Biochemist: The target is a bacterial ferredoxin: MQVYKGLNYGGSEWTPKFVASIDPEKCIGCGRCVKVCSQGVLGFGYLDDGEEDRMRASIANKDKCIGCRACGMTCVKKAYSFEPKAV

The starting antibody Fv, numbered sequentially along each chain, is: VH: EVQLVQSGPEVKKPGASIKVSCRASGYTSTRYTITWVRQAPGQGLEWMGWINSNGGYTNSAQKFQGRVTMTTDTSTSTAYMEVRSLRSDDTAVYYCAREGKRTPPNRGFQYWGQGTLVTVSS VL: DIVMTQSPLSLPVTLGQPASISCRSSRGLNPLYGSIQLNWFQQRPGQSPRRLIHNASNRASGVPDRFSGSGSRTDFTLKISRVEAEDVGVYYCMQNQMLPFTFGQGTKVEIK

Predicted structure:
């Protein structure tokens, strides 16, 4: 399957990996990923079960993702998965 | 019942700092988010930021980053918000707010403190 | 930042009559984990705010059923079916989906 490829500054190809999912059970709601995302991809939602403090990061605007993976790199709970974009 | 009790009103000069406290009672969870909201006289509500008690993570509006510090002390169920380098336009009532029980979906902003008037004048 | 725009900003009403307040967001507020991060608050004179509505349409505990919320994406409405004297105050919408969280300008409801 063909996937989207980008070019770095030097013209070499790389494969961007776009945000695919956030595991809400690993996420602690710290918001570091929301703060670090420059594209406004991420926001907050609340899990609908359980006790207090069920606020979690969520993918609000997936279409704005540029595949930089900064959200995954800042996540201390490793809650993120990423995938290339099929073309 | 859960209550949020804030520290009393204060008058400050420009350039000083203020630390407002918000103590929760009647609440047994140690995992919560405290949100800070302010309201200048005659004006609307303005979100300042929040702090999560689990790990101490904070998020604040960009206009306050660099001069606002939020902390918690879980042993006393108290949250603190400090504003440094006060200006006259920081005169406002400062509120803390906290989430309630998840079911029914009443999360976030369920309980509010009584507000703390901070007056900044020369 | 998501800008929340309320209309009207001043709303004089007659006791027993309905009131309606509009709130528009500059960006769509879609469900995240099955709920929309759109809230309505009431602030009576001299009091702390209290939440009336969450998830765009769900009344918070203890809120009379004369209050109702509706709407989705960018357009939201708070309605009071029959205004009572105790409903005087300022009403705010607020989104808590994207940082910074933002309030509307407020709508002052008063009895004429």
């Amino acid at each position: 399957m063909q996937v989207y490829k980008g070019l770095n500054y030097g013209g070499s190809e790389w494969t961007p990996k776009f945000v695919a999912s956030i595991d809400p059970e690993k996420c602690i709601g710290c918001g570091r990923c929301v703060k670090v995302c420059s594209q406004g991809v991420l926001g907050f939602g609340y899990l609908d079960d359980g006790e207090e403090d069920r606020m979690r990061a969520s993918i609000a605007n997936k279409d704005k993702c540029i595949g930089c993976r900064a959200c995954g790199m800042t996540c201390v709970k490793k809650a993120y998965s990423f995938e290339p974009k099929a073309v | 019942e859960v209550q949020l009790v804030q520290s009393g009103p204060e008058v400050k000069k420009p350039g000083a700092s203020i630390k407002v406290s918000c103590r929760a009672s009647g609440y047994t969870s140690t995992r919560y988010t405290i949100t800070w909201v302010r309201q200048a006289p005659g004006q609307g509500l303005e979100w300042m930021g929040w702090i999560n008690s689990n790990g101490g993570y904070t998020n604040s509006a960009q206009k306050f980053q660099g001069r606002v510090t939020m902390t918690t002390d879980t042993s006393t169920s108290t949250a603190y918000m400090e504003v440094r380098s006060l200006r006259s336009d920081d005169t406002a009532v400062y509120y803390c707010a906290r989430e309630g029980k998840r079911t029914p979906p009443n999360r976030g902003f369920q309980y509010w403190g009584q507000g703390t008037l901070v007056t900044v004048s020369s | 930042d998501i800008v929340m725009t309320q209309s009207p900003l001043s709303l004089p009403v007659t006791l027993g009559q309905p009131a309606s307040i509009s709130c528009r967001s500059s960006r769509g507020l879609n469900p995240l984990y099955g709920s929309i991060q759109l809230n309505w608050f009431q602030q009576r004179p001299g009091q702390s705010p209290r939440r009336l509505i969450h998830n765009a349409s769900n009344r918070a505990s203890g809120v009379p059923d004369r209050f109702s919320g509706s709407g989705s994406r960018t357009d939201f409405t708070l309605k009071i079916s029959r205004v009572e004297a105790e409903d005087v105050g300022v009403y705010y919408c607020m989104q808590n989906q994207m940082l910074p969280f933002t309030f509307g300008q407020g709508t002052k409801v008063e009895i004429k």

Structural biologist: The structures and outcomes here are all computed predictions, plausible but not confirmed by measurement.

Biochemist: The first mutant changes light arginine 27 to methionine, glutamine 97 to tyrosine and phenylalanine 101 to valine. What happens?

Structural biologist: It is strongly disfavored by the calculation. In the parent, our starting design, light Gln97 makes a backbone-to-backbone hydrogen bond with target Phe44, light Phe101 rests against that residue, and light Arg27 is peripheral. Valine may leave Phe44 poorly covered, but the mutant cannot be placed reliably.

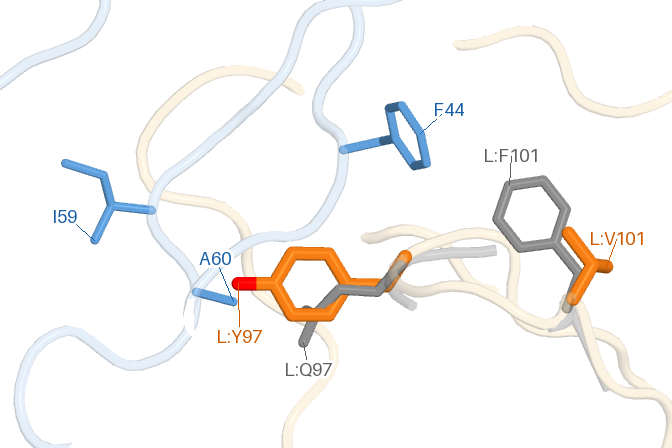
Light glutamine 97 to tyrosine and phenylalanine 101 to valine, old side chains gray and new orange, with target Phe44 and Ala60 in blue. Throughout, dashed lines are the polar contacts of just the one model drawn; the discussion ignores those that don't recur across predictions.

Biochemist: What about heavy tyrosine 27 to arginine, arginine 31 to lysine and tryptophan 50 to valine?

Structural biologist: A large predicted loss, with no dependable pose. Heavy Tyr27 and Arg31 originally lie by target Glu52 and Asp53, while heavy Trp50 covers target Cys30, Phe44 and Met55. Valine probably cannot span that hydrophobic patch, though its effect isn't isolated.

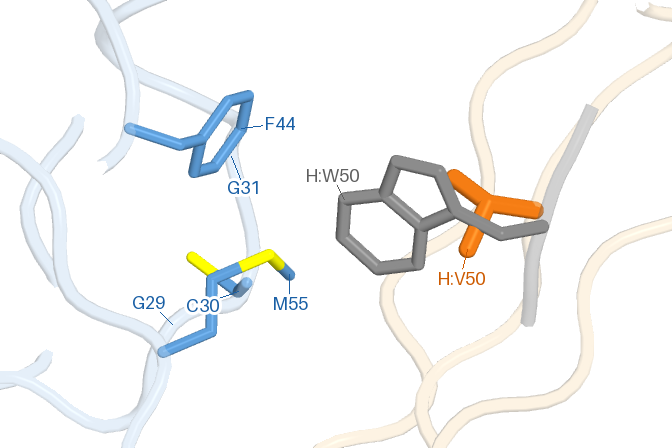
Heavy tryptophan 50 to valine, overlaid on the parent's pose, near target Cys30, Phe44 and Met55.

Biochemist: And heavy tyrosine 32 to arginine alone?

Structural biologist: That is favored, and becomes the parent. The tyrosine has no persistent contact, whereas arginine reaches from CDR-H1 to form a salt bridge with target Glu52 and a hydrogen bond to the Glu51 backbone. A long, positive side chain seems to suit this acidic loop.

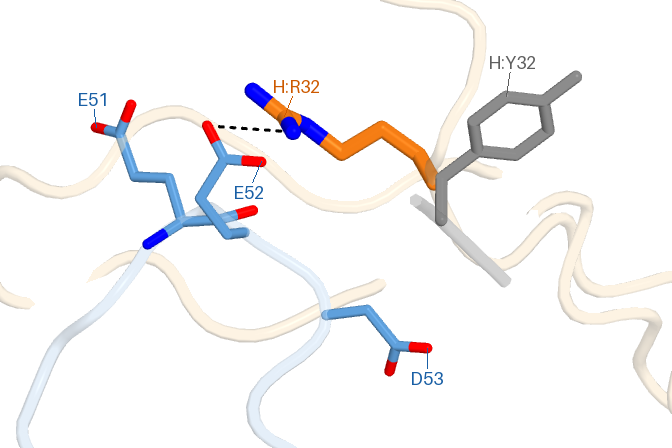
Heavy tyrosine 32 to arginine beside target Glu51, Glu52 and Asp53.

Biochemist: Suppose we change heavy arginine 32 to histidine, glycine 100 to alanine and threonine 103 to tyrosine.

Structural biologist: The predicted loss is large. Histidine gives up the arginine's salt bridge and hydrogen bond, only grazing target Asp53. Neither of the other new residues holds a contact, and the antibody shifts. Losing the charge pair is a likely contributor.

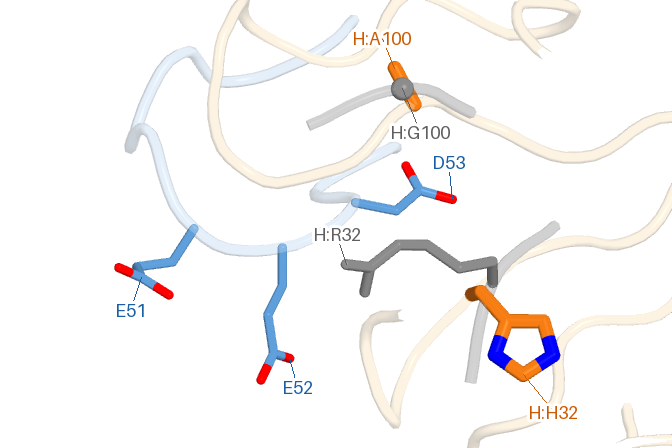
Heavy arginine 32 to histidine and glycine 100 to alanine near target Glu51, Glu52 and Asp53.

Biochemist: How about heavy lysine 101 to leucine, with light tyrosine 33 to lysine and phenylalanine 101 to tryptophan?

Structural biologist: Heavily disfavored, and no credible complex emerges. In the parent, light Tyr33 nestles among target Pro24, Tyr46, Leu47 and Arg56 and hydrogen-bonds to the Ala57 backbone. Lysine is probably a poor substitute for that ring, but heavy Lys101 on target Glu51 and light Phe101 on target Phe44 change too.

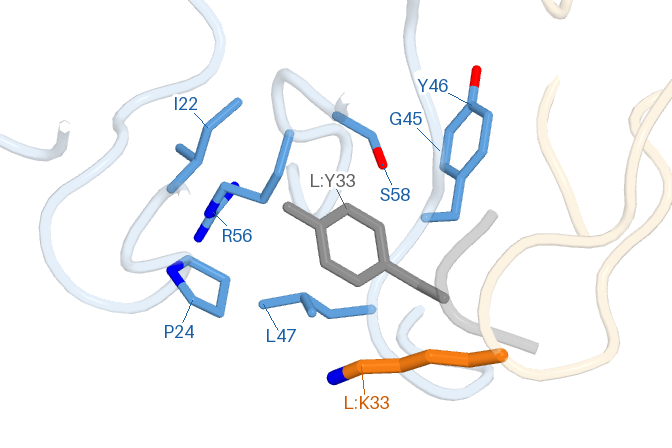
Light tyrosine 33 to lysine, overlaid on the parent's pose, among target Pro24, Tyr46 and Arg56.

Biochemist: Heavy arginine 31 to asparagine, plus light leucine 32 to isoleucine and glutamine 97 to isoleucine?

Structural biologist: Another large predicted loss, without a trustworthy pose. The parent's light Leu32 lies against target Gly45, Ser58 and Ala60, and light Gln97 pairs with the target's Phe44 backbone; heavy Arg31 hardly participates. Beta-branched isoleucines might fit badly so close to the target's strands.

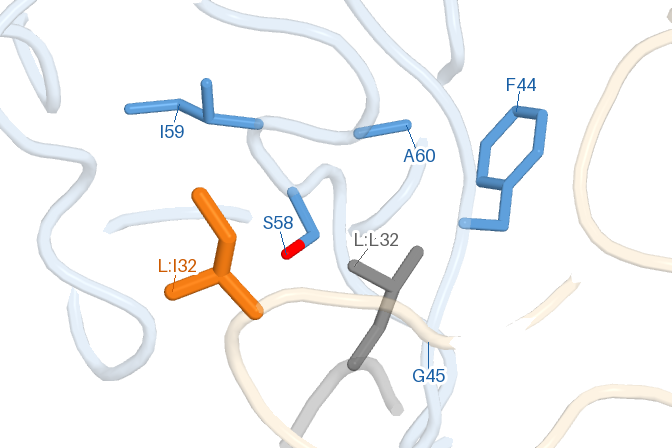
Light leucine 32 to isoleucine, overlaid on the parent's pose, near target Gly45, Ser58 and Ala60.

Biochemist: What comes of heavy arginine 31 to serine and arginine 102 to lysine, with light arginine 27 to glutamine?

Structural biologist: A predicted gain, so all three carry forward. Light Arg27 sits near the similarly charged target Lys64, and glutamine replaces that likely repulsion with a hydrogen bond. Both heavy mutations reduce contact with the acidic loop, so glutamine is the plausible, unproven, source.

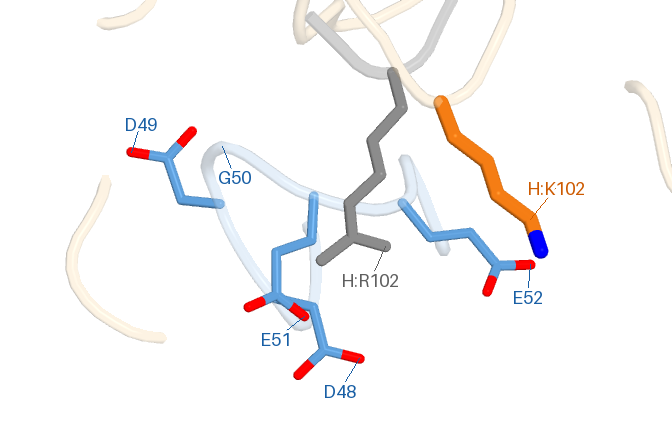
Heavy arginine 102 to lysine beside target Gly50 and Glu51.

Biochemist: Next, heavy threonine 33 to isoleucine, with light asparagine 96 to serine and methionine 98 to phenylalanine?

Structural biologist: The calculation disfavors it. Light Phe98 keeps target Leu42 but trades Gly40 for Gly43 and Ala60. Heavy Ile33 newly brushes target Met55, and light Ser96 loses a faint contact with target Tyr46. No single cause stands out.

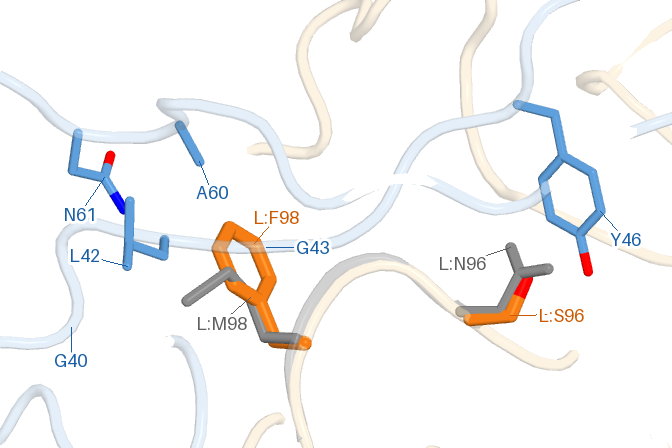
Light methionine 98 to phenylalanine and asparagine 96 to serine near target Leu42, Tyr46 and Ala60.

Biochemist: And light asparagine 96 to serine by itself?

Structural biologist: Also disfavored, so it may account for some of the previous loss. The shorter serine still skims target Phe44 but no longer reaches Tyr46. That reach may matter, since contacts gained by heavy Asn52 and Tyr57 don't compensate.

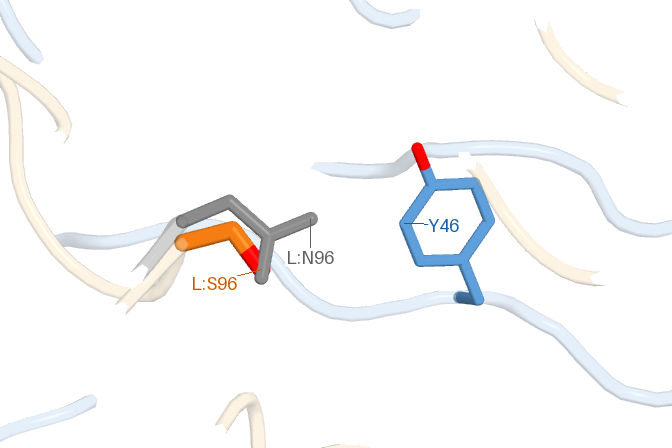
Light asparagine 96 to serine beside target Tyr46.

Biochemist: What of heavy asparagine 59 to tyrosine, with light asparagine 55 to arginine and glutamine 97 to arginine?

Structural biologist: The calculation goes sharply against it and yields no reliable placement. The parent's heavy Asn59 hydrogen-bonds to the target's Cys30 backbone, and light Gln97 rests on target Ala60; light Asn55 has no lasting contact. Larger residues could crowd the first two sites.

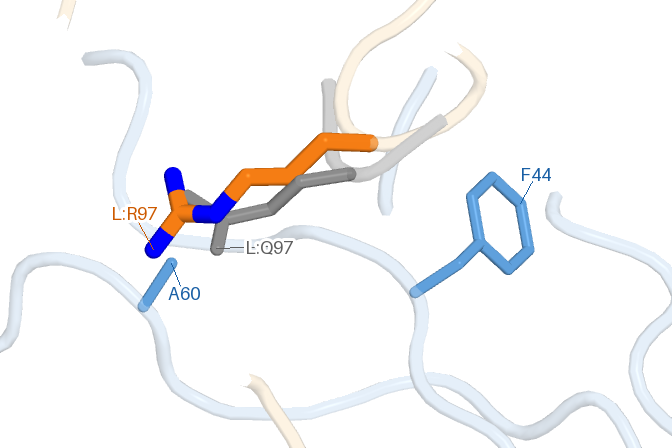
Light glutamine 97 to arginine near target Phe44 and Ala60.

Biochemist: Heavy arginine 107 to lysine, with light glutamine 37 to glutamate and asparagine 96 to proline?

Structural biologist: That is a predicted loss. Heavy Lys107 stays on target Tyr46 and adds hydrogen bonds there and to Asp53. Light Glu37 moves from target Gly45 to Tyr46, which light Pro96 also engages more closely. These richer contacts don't explain the result.

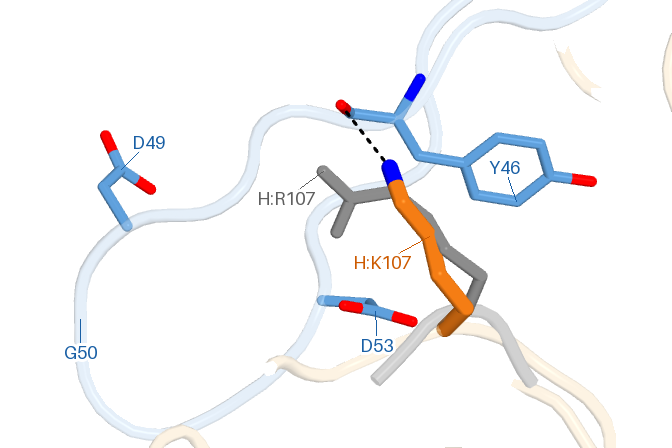
Heavy arginine 107 to lysine near target Tyr46 and Asp53.

Biochemist: How does light glutamine 97 to leucine fare?

Structural biologist: It is disfavored. Leucine retains the backbone bond with target Phe44 and the contact with Ala60. However, light Gln27 loses its bond to target Lys64, and light Leu32 leaves target Ser58 and Ala60. Gln97 may help position the neighboring CDR-L1.

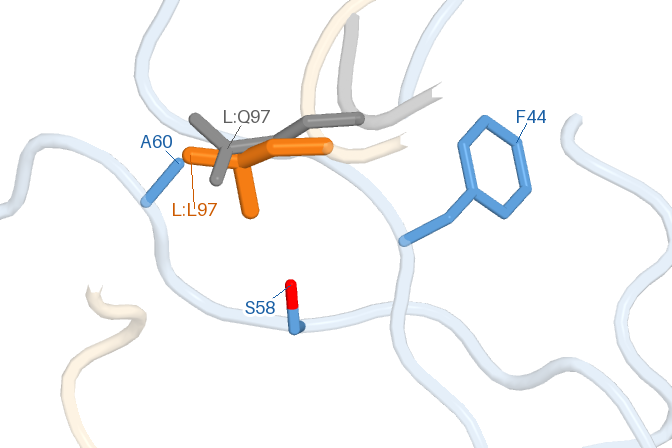
Light glutamine 97 to leucine near target Phe44, Ser58 and Ala60.

Biochemist: What if we revert heavy lysine 102 to arginine?

Structural biologist: The prediction is essentially unchanged, and lysine stays. Arginine lies against target Gly50 and Glu51, where lysine only grazes Glu51. This suggests the earlier gain comes from light Gln27, heavy Ser31 or both.

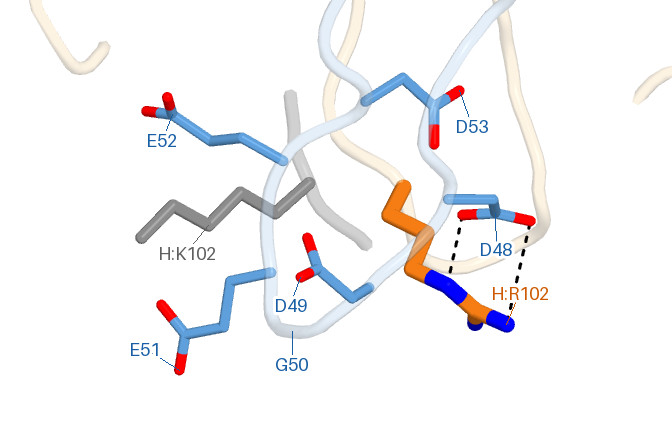
Heavy lysine 102 to arginine beside target Gly50 and Glu51.

Biochemist: Heavy asparagine 106 to arginine, with light leucine 32 to tryptophan and serine 35 to leucine?

Structural biologist: Strongly disfavored. Light Trp32 spreads onto target Tyr46, Leu47 and Arg56 but abandons Ala60, while light Leu35 remains marginal and heavy Arg106 finds no partner. Light Tyr33 loses target Gly45, and light Gln27 its hydrogen bond, so the bulky ring may displace its neighbors.

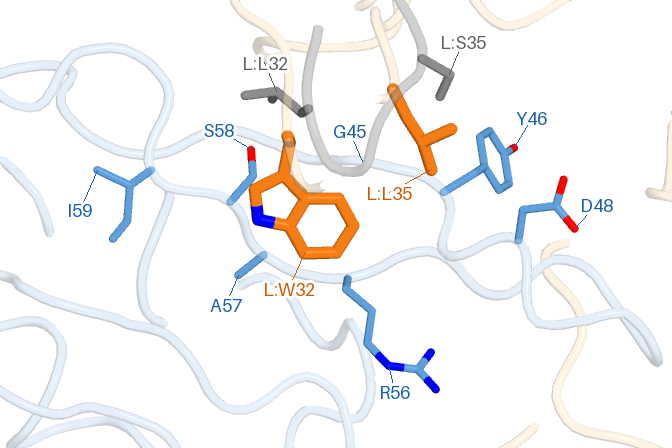
Light leucine 32 to tryptophan and serine 35 to leucine near target Gly45, Tyr46 and Arg56.

Biochemist: What about heavy threonine 33 to isoleucine, glutamate 99 to glutamine and phenylalanine 109 to glutamine?

Structural biologist: This mutant is favored and becomes the parent. Heavy Ile33 and Gln99 now meet target Glu52, the glutamine bonding to its backbone; heavy 109 remains out of contact. Target Asp53 gains hydrogen bonds from heavy Ser31 and the Arg32 backbone, plus a salt bridge with heavy Lys101. Removing a negative charge may let the acidic loop settle closer, though no mutation is isolated.

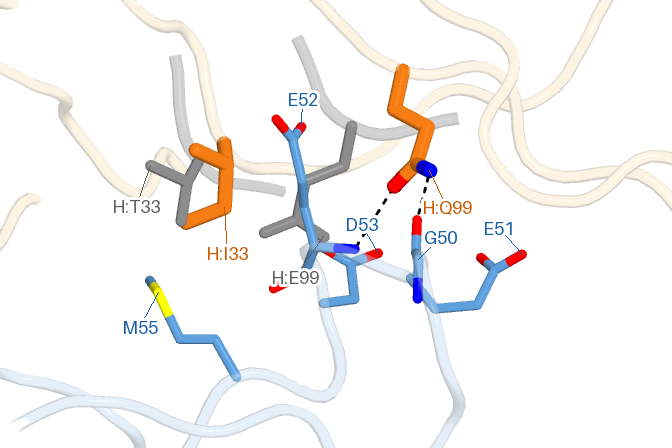
Heavy glutamate 99 to glutamine and threonine 33 to isoleucine near target Glu52 and Asp53.

Biochemist: Then heavy glutamine 99 to threonine?

Structural biologist: About neutral in the calculation, so glutamine remains. Threonine also touches and hydrogen-bonds to target Glu52, suggesting that either uncharged polar residue serves.

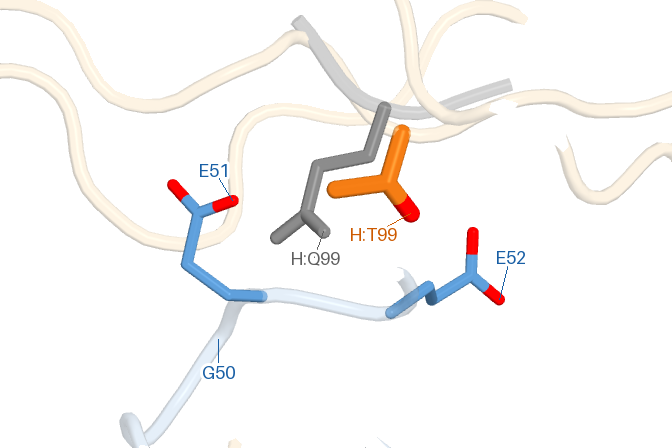
Heavy glutamine 99 to threonine beside target Glu51 and Glu52.

Biochemist: And heavy glutamine 99 to histidine, with light glutamine 97 to asparagine and leucine 99 to methionine?

Structural biologist: A large loss is predicted. Histidine bonds to the target backbone at Gly50 instead of Glu52, and target Asp53 loses its bonds with heavy Ser31 and Lys101. Light Asn97 drops target Ala60, while light Met99 keeps leucine's contacts. Either disturbed region could be responsible.

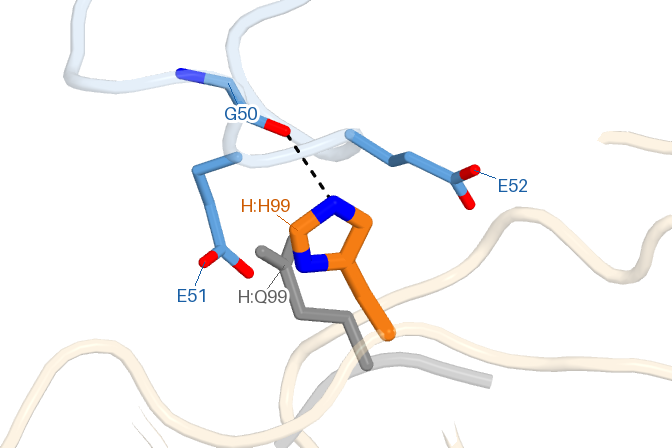
Heavy glutamine 99 to histidine beside target Gly50 and Glu52.

Biochemist: Which design comes out best?

Structural biologist: The current parent, strongly favored over the start. It carries heavy Ser31, Arg32, Ile33, Gln99, Lys102 and Gln109, and light Gln27: VH: EVQLVQSGPEVKKPGASIKVSCRASGYTSTSRIITWVRQAPGQGLEWMGWINSNGGYTNSAQKFQGRVTMTTDTSTSTAYMEVRSLRSDDTAVYYCARQGKKTPPNRGQQYWGQGTLVTVSS VL: DIVMTQSPLSLPVTLGQPASISCRSSQGLNPLYGSIQLNWFQQRPGQSPRRLIHNASNRASGVPDRFSGSGSRTDFTLKISRVEAEDVGVYYCMQNQMLPFTFGQGTKVEIK

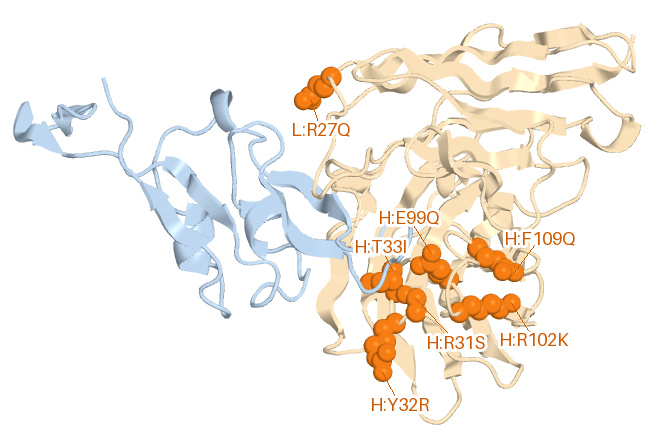
The final complex, target pale blue and antibody pale orange, with side chains that differ from the start as orange spheres.

Biochemist: So what does this target want from a binder?

Structural biologist: The predictions favor keeping hydrophobic cover on target Phe44 from heavy Trp50 and light Leu99 and Phe101, with light Leu32 and Tyr33 along the target's strands. They prefer light Asn96 beside target Tyr46 and glutamine at light 97, and retain heavy Tyr57 and Asn59 around target Cys30.

Toward the target's acidic Glu52 and Asp53, they favor positive heavy Arg32 and Lys101, with uncharged glutamine or threonine at heavy 99. Near target Lys64, they favor a neutral hydrogen-bonding residue at light 27. They lean against facing like charges, replacing the central aromatics or enlarging light 32, although much of that evidence comes from combined mutations.